Interviewer: The target is the 3-hydroxyacyl-[acyl-carrier-protein] dehydratase FabZ from Zymomonas mobilis subsp. mobilis.

Target sequence: MTETTEKVESIGPLDVKRVMAALPHRFPMLLVDRVETLIPGEKIVAIKAVTINEPFFTGHFPGNPIMPGVLIVEALAQAAGVLAIESLGLTGTGKLVYFMAINETKFRIPVEPGILLRLEVEFLQKRAKICKFKARALIEDKVAAETEFTAMIADPAN

Starting minibinder sequence: GYTKEQMEAIDAYVHIILTRLAVGQLSEKEFREYIERLRKLGLEPYILRFLREAFDVYKARHQ

Structure prediction before any mutation:
Amino acid sequence: MTETTEKVESIGPLDVKRVMAALPHRFPMLLVDRVETLIPGEKIVAIKAVTINEPFFTGHFPGNPIMPGVLIVEALAQAAGVLAIESLGLTGTGKLVYFMAINETKFRIPVEPGILLRLEVEFLQKRAKICKFKARALIEDKVAAETEFTAMIADPAN
Amino acid sequence: GYTKEQMEAIDAYVHIILTRLAVGQLSEKEFREYIERLRKLGLEPYILRFLREAFDVYKARHQ
């Protein structure tokens, strides 16, 4: 009898404590505030609230706060991590999602403070411990950034 | 500003740094090596300083 072969219907919403159970990231680099929807094995819709008080606005840019593109990509990677860890039933086990490649990144709209950045990630494929994802960050209904990930799930190194 | 290859490398290194920091598996020597690689790839100084701040916070948390 296998316990993990069937898809589970949508779960959510998940608060930040559940995100913290899935990811080891903390202040100032935990970039997922909550999950609105998670369909194990398929997709996640998560939220990053972008406020004027984010530490990464120091110097980026004086008088014109714009979220750095590399951190938008990291937020999407963390959402993918939650999706992978929850989909495999690994929450609380200490396993991690390691990204091996980040490809096809495009930035379309600057992300300014005062918005909820929606992080949408879905599985493209999964083979053994290798996962591929399609991801995009949205402001309301407009795509602000998109990328693709290849990731591996592993134990932390000793 | 970045080429596609530079952007991809920057994103991967930043993610590696943050993941290893989060689990307490990034020494200060290793962190400085990653920062130098990011600097050579052209990552802006204020982002490099932000990564240093994150490193310091994580090290204090794992004491």

Designer: All structures and binding effects here are computed estimates that experiments would need to confirm.

Interviewer: The first trial changes binder alanine 22 to glutamate and valine 23 to tryptophan. Both originally touch target Pro24, the alanine also meeting His25 and the valine Leu96. Is the pair worth keeping?

Designer: No, predicted binding declines sharply, so the starting design remains the parent, our basis for comparison. No reliable bound arrangement emerges. Crowding is plausible, but neither change can be blamed alone.

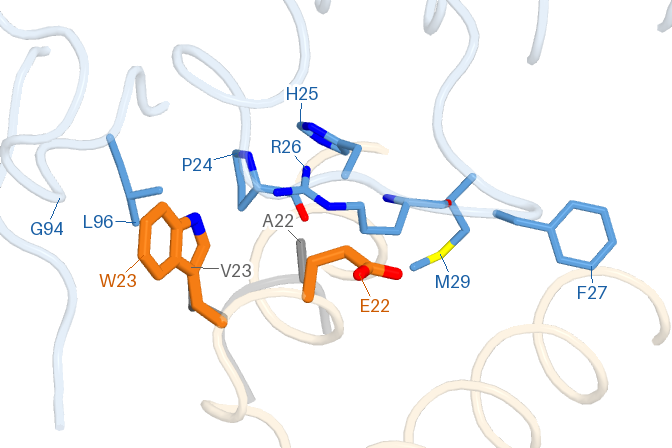
Alanine 22 to glutamate and valine 23 to tryptophan, with old side chains gray, new ones orange, and target residues, including Pro24, His25 and Leu96, blue. Here and below, any dashes link polar atoms that lie close in one sampled model; some don't hold up in repeat predictions, and the text doesn't count them.

Interviewer: Binder Glu53 has no steady target contact. Does glutamate 53 to tyrosine make a weaker binder?

Designer: No, a stronger one in the predictions, and it becomes the parent. The ring rests against target Pro28 and Pro55, probably covering nonpolar surface that suits glutamate poorly.

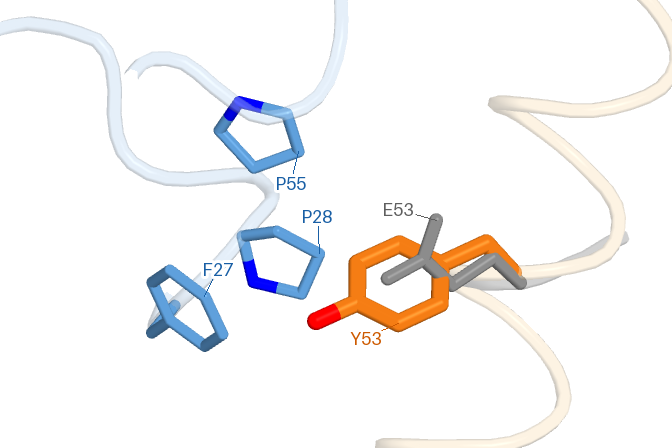
Glutamate 53 to tyrosine, with target Phe27, Pro28 and Pro55.

Interviewer: Binder Lys4 forms a salt bridge with target Glu104, and binder Phe50 sits against target Pro28, Pro55, Phe56 and Leu71. How does lysine 4 to asparagine with phenylalanine 50 to glutamine rank?

Designer: Far below the parent in predicted binding. The salt bridge disappears, and glutamine reaches only target Pro55 and Phe56. A polar group likely suits this greasy patch badly, though either loss could matter.

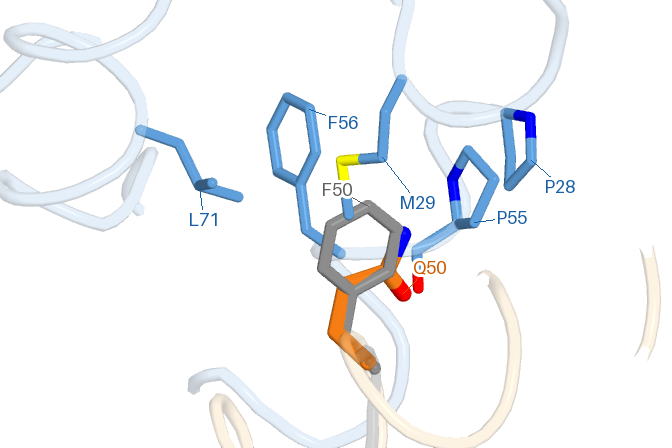
Phenylalanine 50 to glutamine, with target Pro28, Pro55, Phe56 and Leu71.

Interviewer: Binder Leu21 grazes target Met29, and binder Val23 meets target Pro24 and Leu96. So if I introduce leucine 21 to phenylalanine and valine 23 to isoleucine, does binding go down?

Designer: Yes, it is predicted to drop. Phenylalanine settles against target Met29 and isoleucine adds target Pro156, so their contacts don't explain the decline.

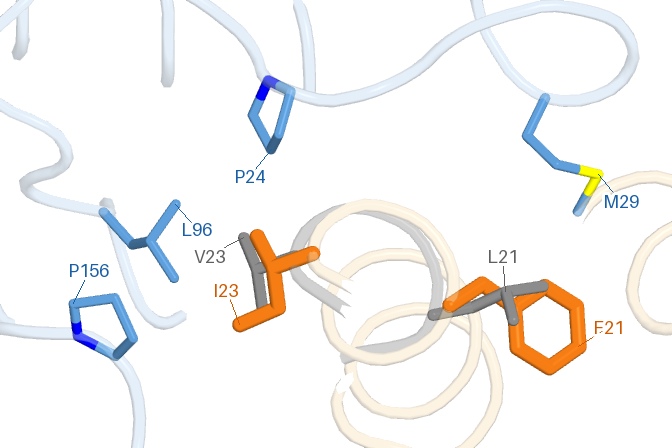
Leucine 21 to phenylalanine and valine 23 to isoleucine, with target Pro24, Met29, Leu96 and Pro156.

Interviewer: Would alanine 22 to leucine, at the position touching target Pro24 and His25, be worth keeping?

Designer: No, modelled binding declines steeply. Leucine touches the same residues, but binder Val23 loses target Pro24 and binder Glu8 loses target Asn103. The extra bulk may push the first helix out of place.

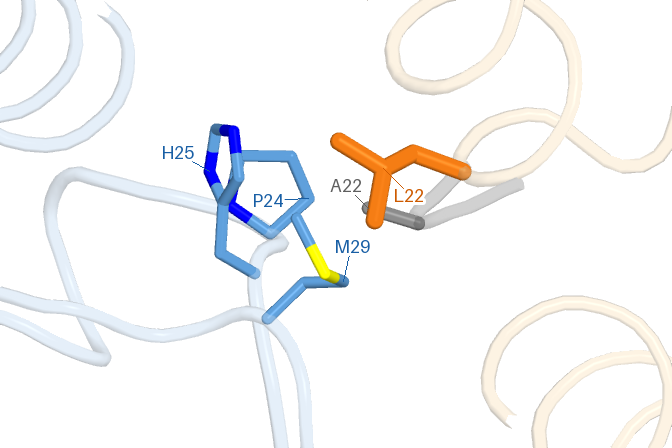
Alanine 22 to leucine, with target Pro24, His25 and Met29.

Interviewer: Binder Glu8 hydrogen-bonds to target Asn103 near target Glu104, while binder Asp11 lies against target Val73 and Ile102. Do glutamate 8 to serine and aspartate 11 to alanine weaken binding?

Designer: No, they are predicted to strengthen it, and both carry forward. Serine hydrogen-bonds to the backbone of target Ile102, and alanine keeps target Val73. Less repulsion from Glu104 could help, as could removing a charge from a nonpolar patch, but the effects aren't separated.

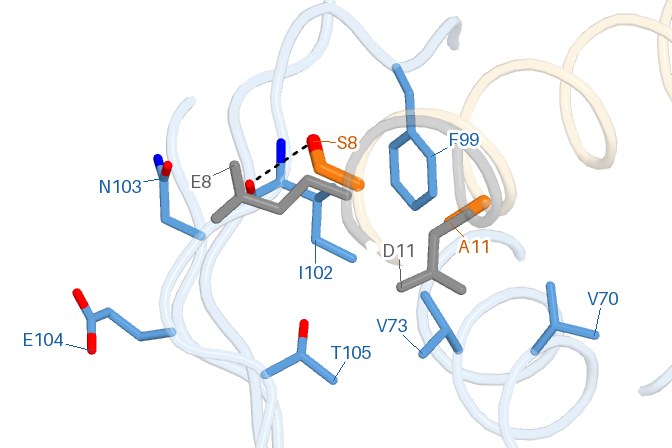
Glutamate 8 to serine and aspartate 11 to alanine, with target Val73, Ile102, Asn103 and Glu104.

Interviewer: Binder Ala12, on the first helix, lacks a consistent partner. How should alanine 12 to leucine rank?

Designer: Above the parent in computed binding, so it takes over. Leucine reaches Phe99, Met100 and Ala101 on a target strand, probably burying hydrophobic surface beyond alanine's reach.

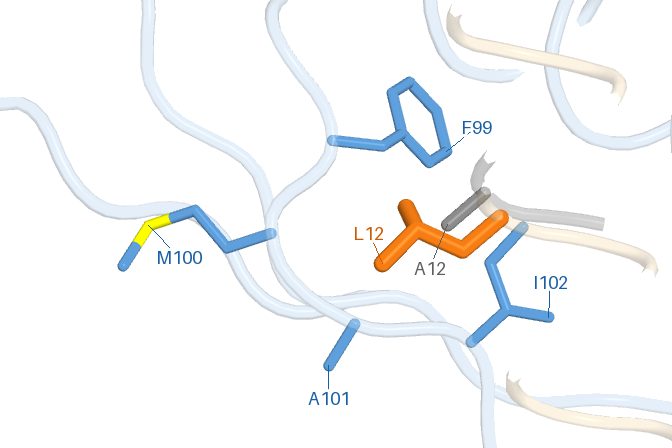
Alanine 12 to leucine, with target Phe99, Met100 and Ala101.

Interviewer: Binder Ile16 makes no lasting target contact. If I introduce isoleucine 16 to glutamine, does binding go down?

Designer: No, it holds about steady in the predictions, and the parent stays. Glutamine finds no partner either, which likely explains the tolerance.

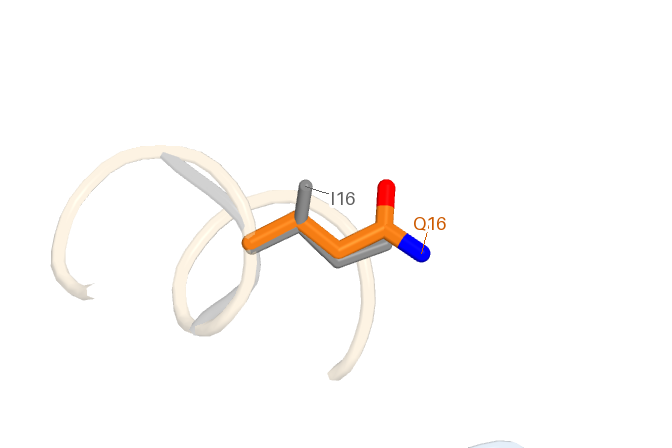
Isoleucine 16 to glutamine, with no target residue near enough to draw.

Interviewer: Back at the patch of target Pro28, Pro55, Phe56 and Leu71, would phenylalanine 50 to tryptophan be worth adopting?

Designer: Not especially; predicted binding barely changes. Tryptophan keeps those partners except Pro28, suggesting that another aromatic ring can do much the same job.

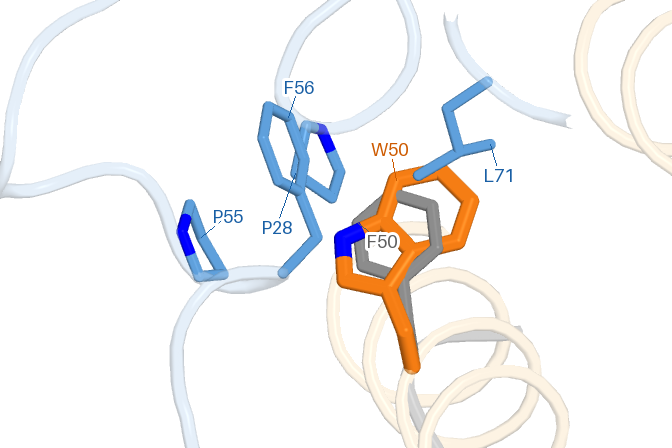
Phenylalanine 50 to tryptophan, with target Pro28, Pro55, Phe56 and Leu71.

Interviewer: Binder Leu12 covers target Phe99, Met100 and Ala101. Does leucine 12 to phenylalanine make a weaker binder?

Designer: No, modelled binding is essentially unchanged, and leucine stays. The ring touches only target Met100, so hydrophobic reach to this strand may matter more than the exact contacts.

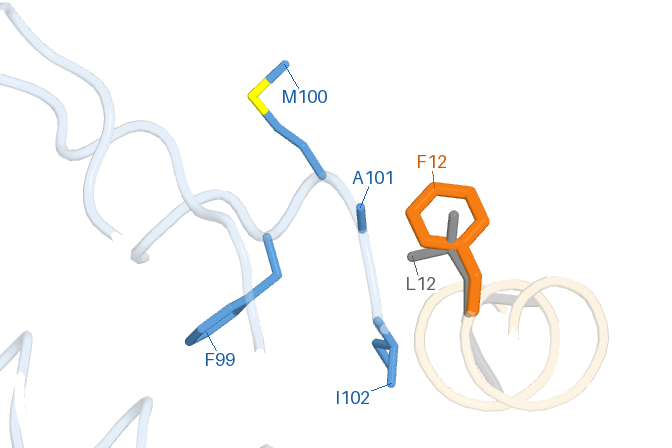
Leucine 12 to phenylalanine, with target Phe99, Met100 and Ala101.

Interviewer: Binder Phe50 still faces target Pro28, Pro55, Phe56 and Leu71. Where does phenylalanine 50 to tyrosine rank?

Designer: About level with the parent in predicted binding, so it isn't kept. Tyrosine preserves those contacts and hydrogen-bonds to the backbone of target Pro28. That bond may only repay the cost of taking the hydroxyl out of water.

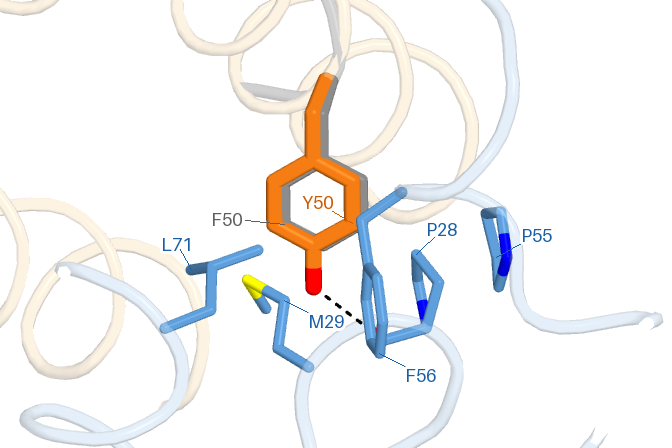
Phenylalanine 50 to tyrosine, with target Pro28, Pro55, Phe56 and Leu71.

Interviewer: Binder Ala11 now touches target Ile102, and binder Ala54 touches target Pro28. If I introduce alanine 11 to lysine and alanine 54 to leucine, does binding go down?

Designer: Yes, the predicted drop is large. Leucine adds target Met29. Lysine spreads onto target Val73, Thr105 and Phe107, while binder Met7 loses target Val70, Thr105 and Phe107. A charged chain may be displacing useful packing, though the leucine could contribute.

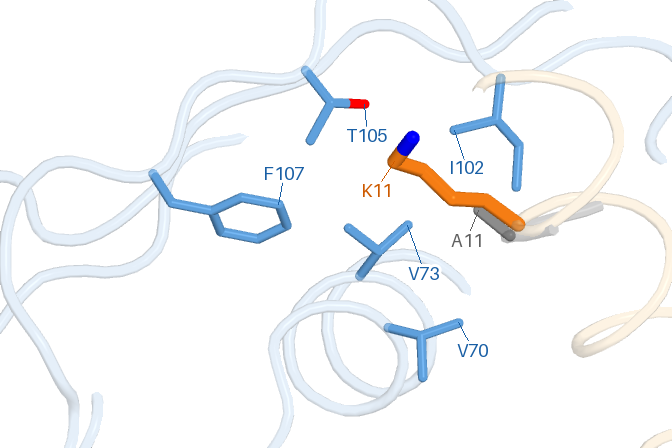
Alanine 11 to lysine, with target Val73, Ile102, Thr105 and Phe107.

Interviewer: Binder Arg61 hydrogen-bonds to the backbone of target Phe27. Would arginine 61 to histidine, with alanine 11 to arginine beside target Ile102, be worth keeping?

Designer: No, computed binding declines. Histidine has no stable target contact, and the new arginine takes over target Val70, Thr105 and Phe107 from binder Met7. Both the displacement and the lost bond are plausible causes.

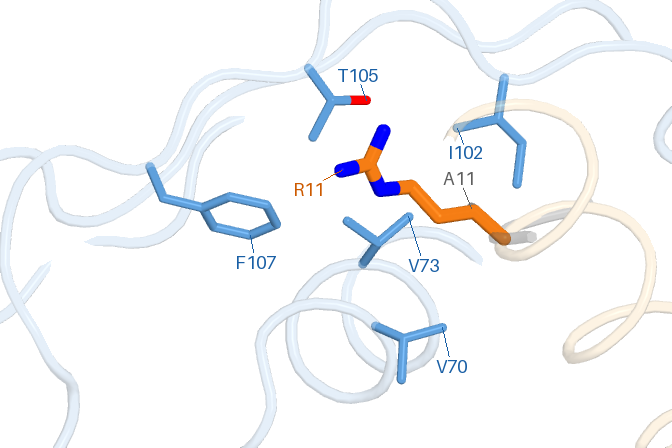
Alanine 11 to arginine, with target Val70, Ile102, Thr105 and Phe107.

Interviewer: Binder Leu21 now rests on target Met29. Binder Tyr58 touches target Arg26, Pro28 and Met29, and hydrogen-bonds to that arginine's backbone. Do leucine 21 to alanine and tyrosine 58 to alanine make a weaker binder?

Designer: No, a stronger one by prediction, and it becomes the parent. Only a glancing contact remains, between binder Ala58 and target Met29. However, binder Ala54 gains target Met29, and binder Arg61 gains target Arg26. Less bulk may let the helices settle against this loop, though the contacts don't fully explain the gain.

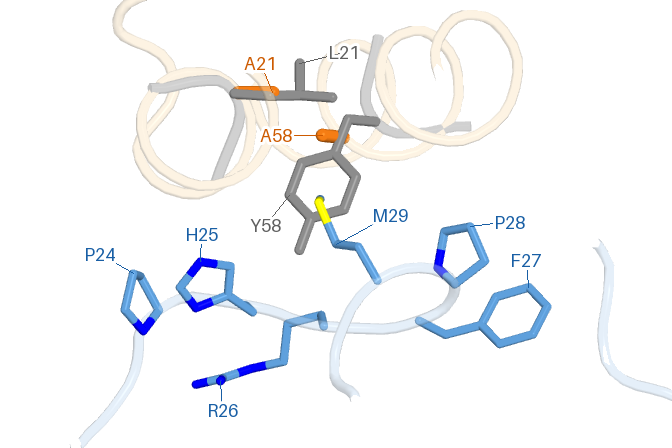
Leucine 21 to alanine and tyrosine 58 to alanine, with target Arg26, Pro28 and Met29.

Interviewer: Binder Val14 meets target Val70, and binder Ala58 brushes target Met29. How does valine 14 to proline with alanine 58 to proline rank?

Designer: Far below the parent in predicted binding, with no dependable placement on the target. Proline lacks the backbone hydrogen that helical bonding needs, so either change could distort its helix.

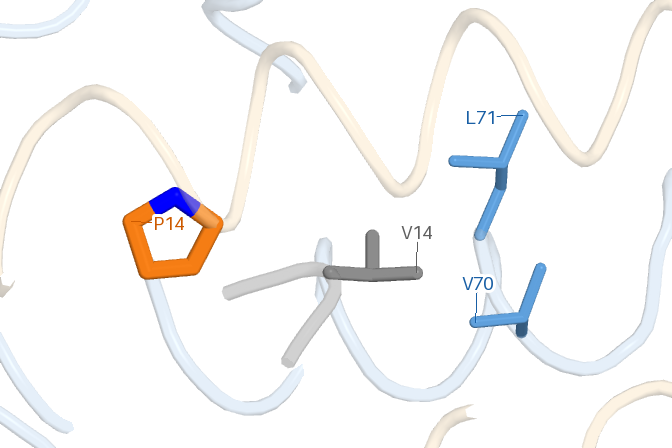
Valine 14 to proline, with target Val70 and Leu71.

Interviewer: If I introduce alanine 11 to leucine, where alanine touches target Ile102, does binding go down?

Designer: No, it is expected to hold roughly steady, and alanine stays. Leucine adds target Val70, Val73 and Thr105, but binder Met7 and Ile10 both lose Val70, and Met7 also loses Thr105. The gains and losses probably cancel.

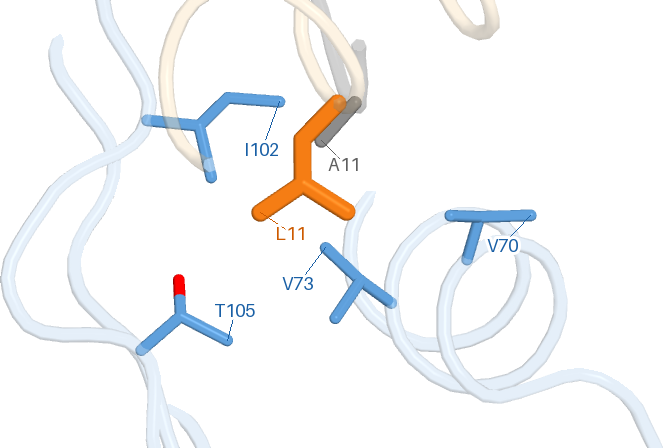
Alanine 11 to leucine, with target Val70, Val73, Ile102 and Thr105.

Interviewer: Which design ranks best overall?

Designer: The one carrying Ser8, Ala11, Leu12, Ala21, Tyr53 and Ala58. It is predicted to bind far better than the start, with a confidently modelled interface.

Its sequence is: GYTKEQMSAIALYVHIILTRAAVGQLSEKEFREYIERLRKLGLEPYILRFLRYAFDVAKARHQ

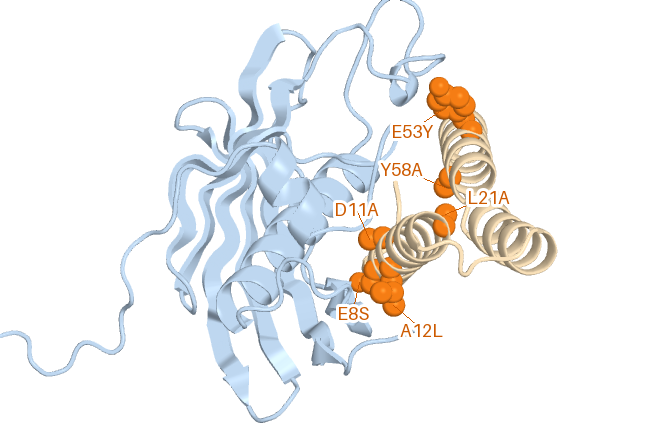
The final complex, with the target pale blue, the binder pale orange, and side chains that differ from the start as orange spheres.

Interviewer: What does this target want from a binder?

Designer: The predictions favor nonpolar packing from two helices. On the binder's first, that means Met7 against target Val70, Thr105 and Phe107, and leucine or phenylalanine at 12 reaching target Met100. They also favor uncharged residues at 8 and 11, and a small one at 22. Binder His15 hydrogen-bonds to target Glu74, though no trial tests it.

On the binder's third helix, they favor an aromatic ring at 50 and tyrosine at 53, around target Pro28 and Pro55, with Arg61 retained at the backbone of target Phe27. Alanines at binder positions 21 and 58 are favored as a pair.

They argue against bulk at binder position 22 and, on evidence from paired changes only, against long charged chains at 11, glutamine at 50 and prolines within the helices.